# Reading a minibinder's interface with FlgN, swap by swap

Our target was the FlgN protein from Lachnospiraceae: MSDFSVLADLMKDFIEFFDTLIPIEQDKLDAAVKNRVSIIEDYMHKEQAAVMRLRGLEQKREAEQKRLGLEGCTFRQILEKIPDTDAAMLKPLFDRMDHQVRTIQTLNGSIRDAIEVNLRTIELNLAGDSSGRATYSAAGQKNEKENTRHFSSRSV

Our starting minibinder was: MTLEEVKEEHRKMLEEKRKGEKKPLDLFSQKLTLMRKIERYLRENVENLSDEELLEYKELIYEIKYDFGLSEAFDLIDTEMDFSELLEERERRQ

Predicted structure:
């Protein structure tokens, strides 16, 4: 409690969380690529539960960093501000978390690309919005703030 | 954090991401910290915020989650939870 071992244990909890999330996102990508819309909805429910877990972990991380006098510090800043022996203990955990975040963000980009391809295919086939495949597109397929971000370099 | 402070921080984070100046974990950590600061400010000040200000916060929160989140569906699902409660709380305080 009075040293960095509690923070290290919290980082291990984050690592475990990310390890749980990665296969969920991998399976979701497979469903999106195969255009299996009903399975995508099941993954959205699993992701909602994961959001609550992440919020709980983040609350604990924020409280522990405050207790240690590191409130508001990024993980890089933590390593710069603490004794070298403690930094050596935490750095492998932070490096693992960084790898997990990169992996999930890459999966996210791929899932987004697969969904946009399906959306474009629907628009090209144009019979209107009455098809059952429009369930995920009715509220979110048109977001004026987002259309330039996804298609700016890749329309095919 | 005020709207102007959030907009400035968001712009800084986008530039750092584009230049490759920060690792994805650090940008993700900054996003988590930013989201909590915004949420705390909104909960503490909601009775003093107009509909227009709350809408700007909602849109900005959505953009930040999209730009720095873990996955699109994960972050998009989480975008509306607090605003219904915030609007009800504002009505109670006013």

Every structure and outcome here was computed rather than measured, so take them as plausible but untested predictions.

## 1. D26H

We began with D26H, and predicted affinity fell sharply. In binder helix 2, D26 had touched target T74 and hydrogen-bonded to the backbone of F75. Histidine gave no reliable bound arrangement, perhaps because its ring could not replace that compact acceptor. The start remained the current lead.

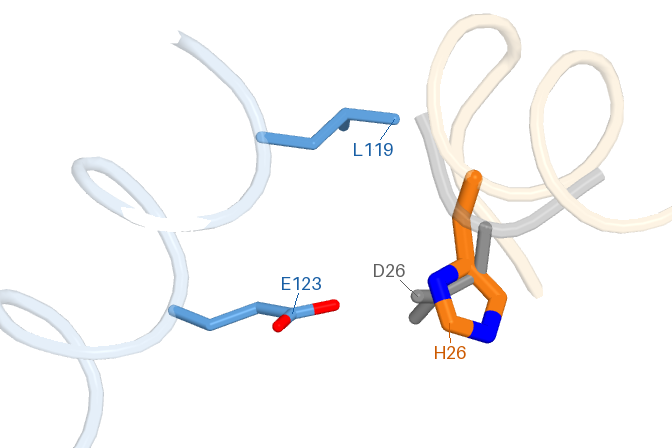
D26H near target L119 and E123, with the old binder overlaid on the new pose, the old side chain gray, the new orange and target residues blue. Each close-up shows one of several predicted models, with close polar atoms joined by dashes; the description keeps to bonds found in a majority of the models.

## 2. F28N and I77F

As for F28N with I77F, predicted binding suffered badly. Binder F28 had nestled against target F18, L54 and V101, while I77, in helix 4, met target Q48. The new complex was uncertain. Losing a ring from that greasy patch seemed costly, but either swap could have been responsible.

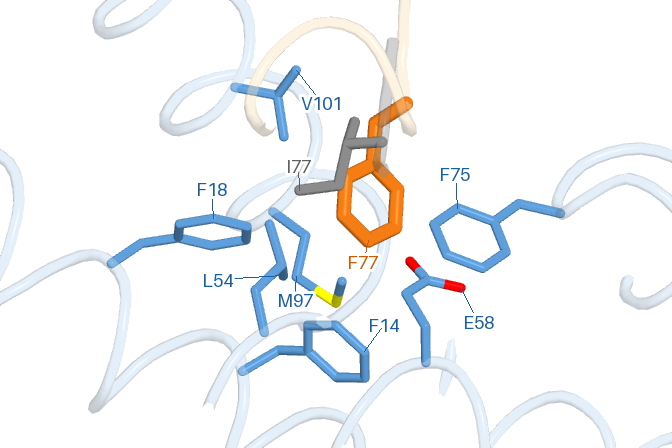
I77F near target F18, L54 and F75, with the old binder overlaid on the new pose.

## 3. L70Y

Compared with the current lead, L70Y produced much looser modelled binding. This loop leucine had rested against target F18 and V101. Tyrosine left the binder without a convincing placement, possibly because its long, polar-tipped ring fitted poorly.

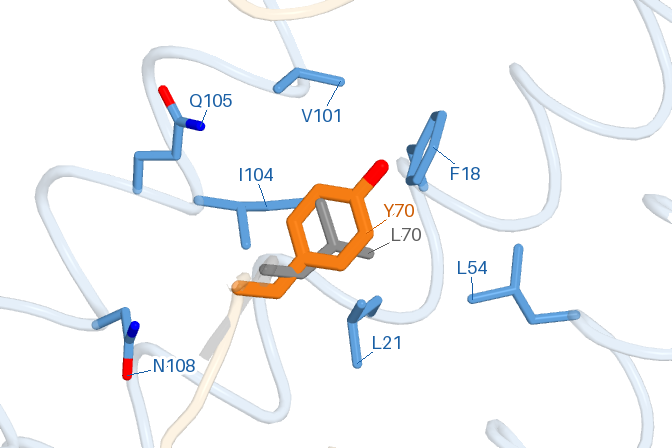
L70Y among target F18, L21 and V101.

## 4. L70P

Our annotation for L70P: strongly affinity-reducing in the prediction. Again, no trustworthy complex emerged. With both tyrosine and proline failing, leucine's particular shape appeared to matter beside target F18 and V101.

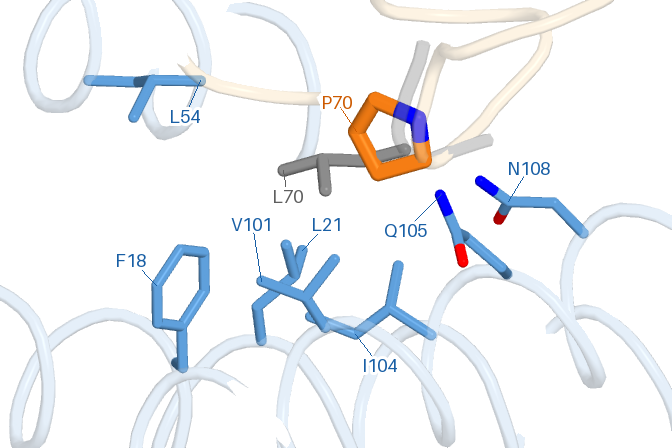
L70P among target F18, V101 and I104.

## 5. P24R and S71N

On the matter of P24R with S71N, expected binding suffered greatly. Binder P24 had leaned on target R102, and binder S71 had hydrogen-bonded to target E25. Arginine might have repelled R102, but with paired swaps and a doubtful structure, we could only speculate.

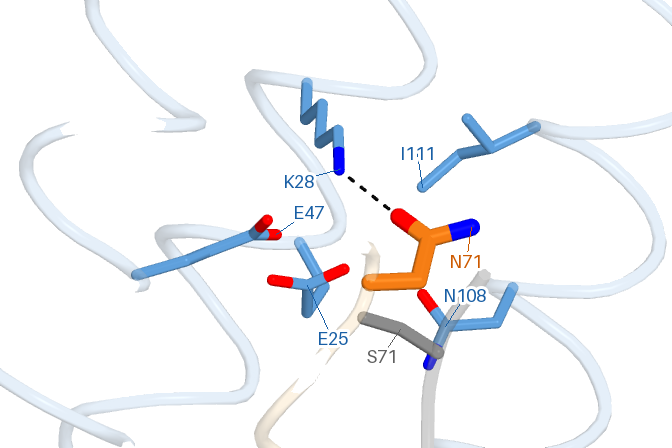
S71N near target E25, K28 and N108.

## 6. Q30L and L76E

Against the current lead, Q30L with L76E produced far tighter predicted binding. Binder Q30 had contacted target T74, and L76 in helix 4 had only grazed target E146. Neither replacement held a steady contact, so their own contacts did not explain the gain.

Elsewhere, binder L70, S71 and I77 reached target L21, K28 and E47 respectively, while S71 left target N108, suggesting a subtle reseating. This variant became the current lead.

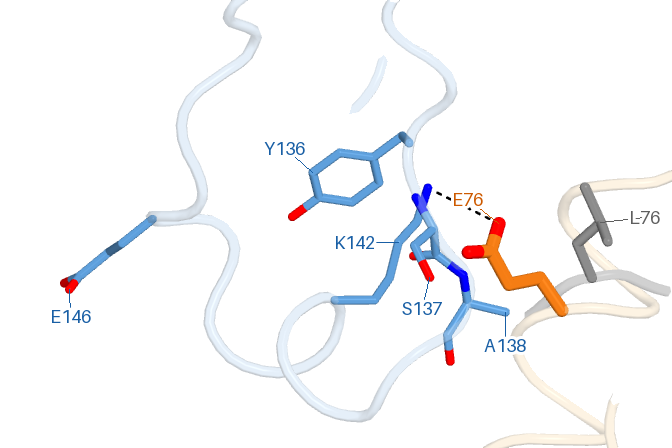
L76E near target Y136, K142 and E146.

## 7. F74M

The prediction for F74M: affinity-enhancing. In helix 4, the ring had lain against target F17, A50, V51 and L54. Methionine kept A50 and V51 and exchanged the others for L21 and E47. Its flexible, nonpolar chain probably followed this surface more comfortably, and we carried it forward.

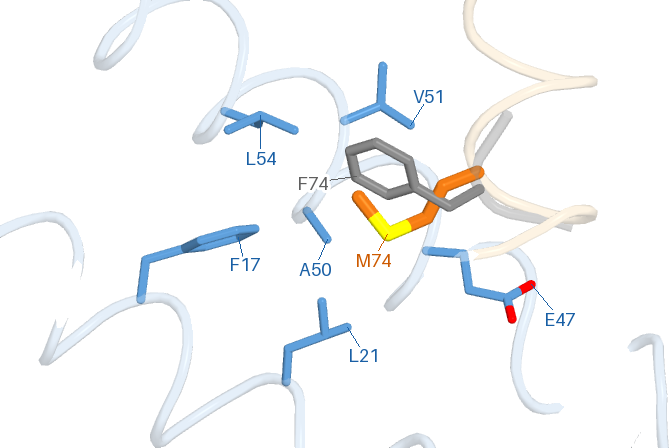
F74M among target L21, E47, A50 and V51.

## 8. L25M and E72D

With L25M and E72D, computed binding suffered severely. Binder M25 retained target F75, M97 and D98 but traded F94 for V101. Binder D72 still held target N108 and R112. Farther off, binder R36 and R40 lost salt bridges to target E62. Conservative swaps may thus have shifted the wider interface, though we could not separate their effects.

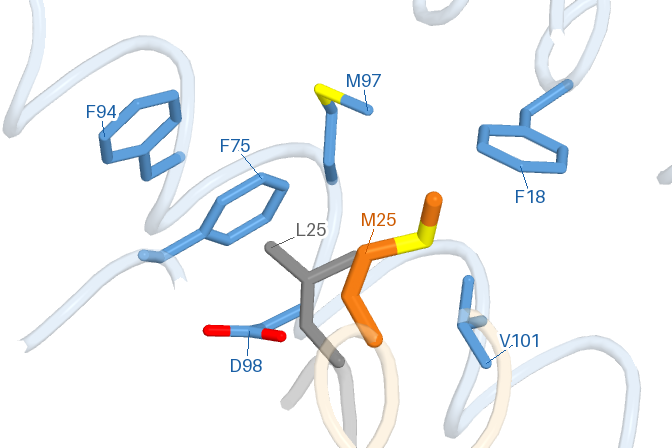
L25M among target F75, F94, M97 and V101.

## 9. S29F and D82F

Relative to the current lead, S29F with D82F gave tighter predicted binding. In helix 2, little S29 had reached only target F75; phenylalanine also engaged F14, R61 and M97. Meanwhile, binder D82 gave up its salt bridge to target R55, which F82 merely brushed. Filling a largely hydrophobic hollow seemed the likelier benefit, though neither swap was tested alone. Both joined the current lead.

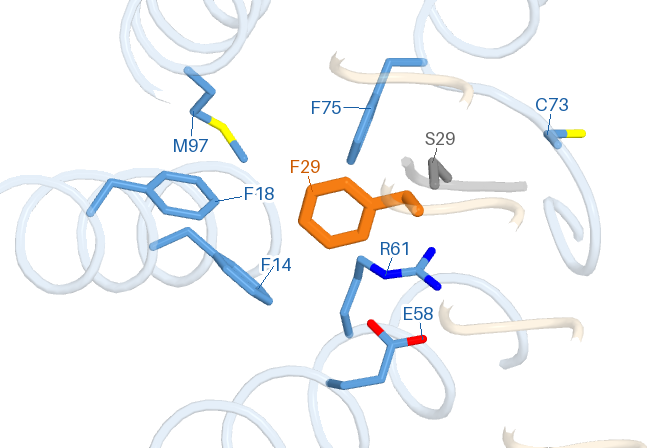
S29F among target F14, R61, F75 and M97.

## 10. T33Y and E72R

Our annotation for T33Y with E72R: roughly affinity-neutral, as modelled. Binder T33 had skimmed target E58 and R61, whereas tyrosine met target E71 and G72. At binder position 72, a salt bridge to target R112 became a meeting of like charges, but arginine found target E144. Gains and losses may have cancelled, and the current lead stood.

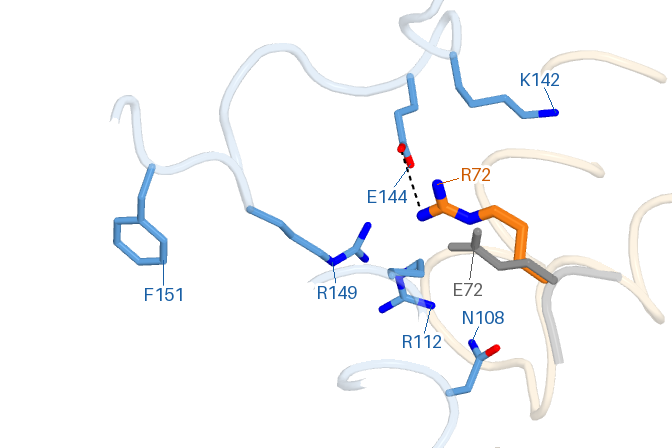
E72R near target N108, R112 and E144.

## 11. F68T and S71H

Turning to F68T with S71H, predicted binding suffered. In helix 3, T68 lost the backbone hydrogen bond that F68 had made to target Q105. Binder H71 preserved serine's bond to target E25 and added contact with L21 and E47. The loss at Q105 offered a possible, unisolated cause.

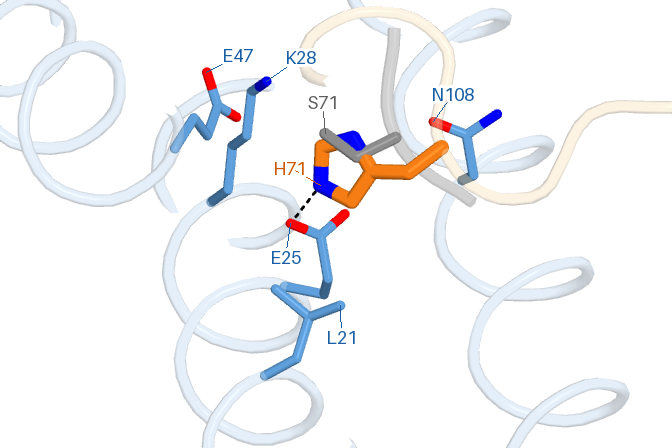
S71H near target L21, E25 and E47.

## 12. R36P and D67L

Beside the current lead, R36P with D67L produced looser computed binding. Binder R36 had formed salt bridges with target E58 and E62; proline scarcely reached E62 and may also have distorted helix 2. Binder position 67 had no lasting target contact either way, though that did not rule out a contribution.

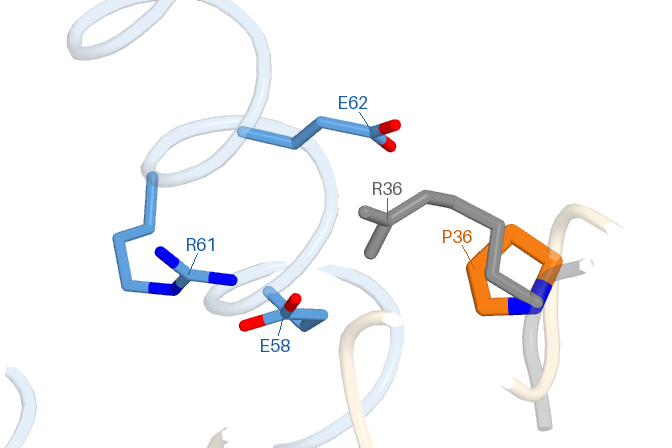
R36P near target E58, R61 and E62.

## 13. S71Y

The prediction for S71Y: about affinity-neutral. Tyrosine lay along target L21, E25 and E47, hydrogen-bonding to E47 instead of E25. Binder Y66 and F68 lost their backbone bonds to the target, perhaps offsetting the added surface. We kept serine.

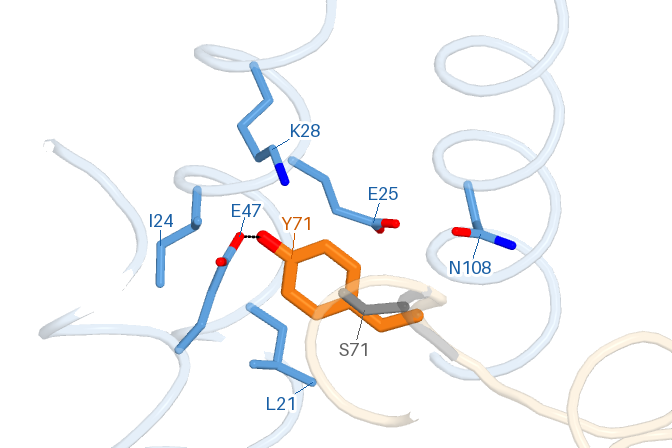
S71Y near target L21, E25 and E47.

## 14. P24I

On the matter of P24I, expected binding was essentially unaffected. Early in helix 2, isoleucine maintained proline's contact with target R102 and added a backbone hydrogen bond to D98, while binder S71 released target E25. The position seemed to accept either nonpolar residue, and proline stayed.

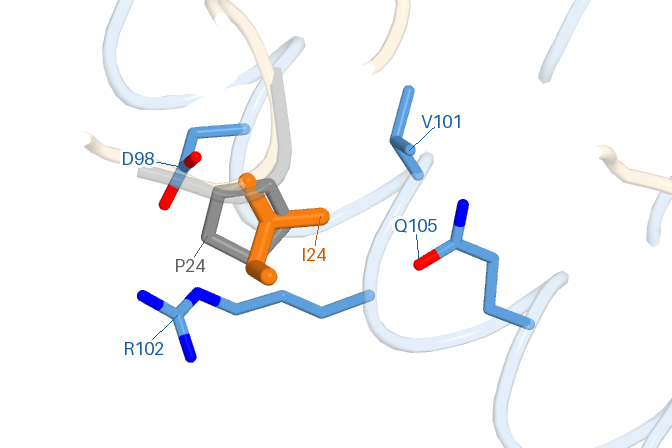
P24I near target D98 and R102.

## 15. E72P

Compared with the current lead, E72P produced roughly equivalent modelled binding. Proline touched target N108 but surrendered glutamate's backbone bond there, along with its contacts to R112 and F151. Binder L70 picked up a backbone bond to N108, possibly compensating. The salt bridge looked dispensable, although we retained E72.

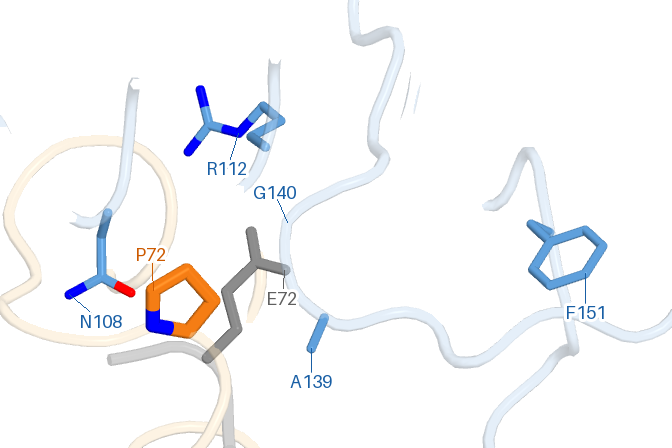
E72P near target N108, R112 and F151.

## 16. L32F and R40L

Our annotation for L32F with R40L: close to affinity-neutral in the prediction. Binder F32 met target L54 and E58 just as leucine had, and binder position 40 had no stable partner before or after. The larger ring apparently found little more to grip, and neither swap was kept.

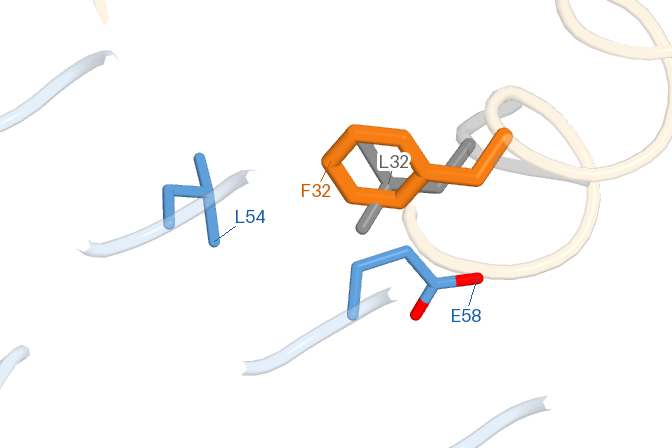
L32F beside target L54 and E58.

## 17. F29S and L30P

With F29S and L30P, predicted binding suffered. Serine kept target F75 but relinquished F14, R61 and M97, while proline hardly reached target T74, which binder L30 had by then come to contact. That fitted a useful role for the ring, although proline could also have strained helix 2.

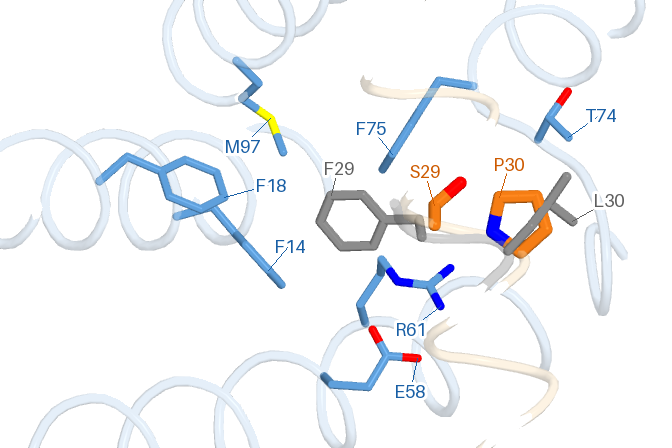
F29S and L30P near target F14, T74, F75 and M97.

## What the predictions favored

The best design overall was variant 9, carrying S29F, Q30L, F74M, L76E and D82F, with far stronger predicted binding than the start.

Its sequence was: MTLEEVKEEHRKMLEEKRKGEKKPLDLFFLKLTLMRKIERYLRENVENLSDEELLEYKELIYEIKYDFGLSEAMDEIDTEMFFSELLEERERRQ

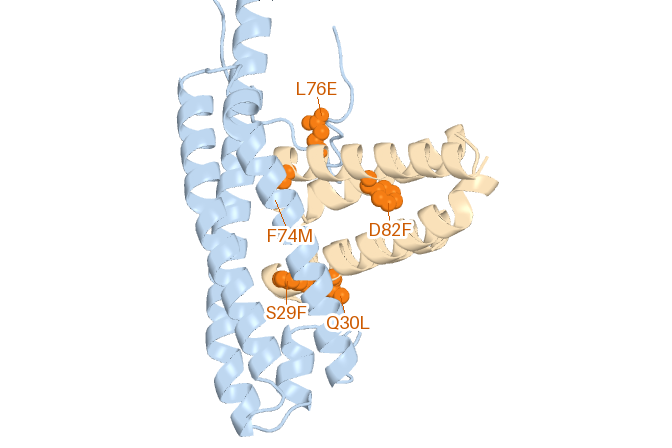
The whole final complex, with the target pale blue, the binder pale orange and side chains differing from the start as orange spheres.

So what did FlgN want? The predictions favored a hydrophobic face on binder helix 2, with L25, F28 and F29 covering target F14, F18, F75, M97 and V101. Alongside it, they favored leucine at binder position 70 and flexible methionine at 74. Around that core sat polar partners: binder D26 for the backbone of target F75, and positively charged binder R36 for target E58 and E62.

Binder positions 24, 71 and 72 each tolerated a lone swap without a clear gain. The predictions argued against histidine at 26 and tyrosine or proline at 70. More tentatively, because those swaps came in pairs, they discouraged small polar residues at 28 or 29 and prolines within the body of helix 2.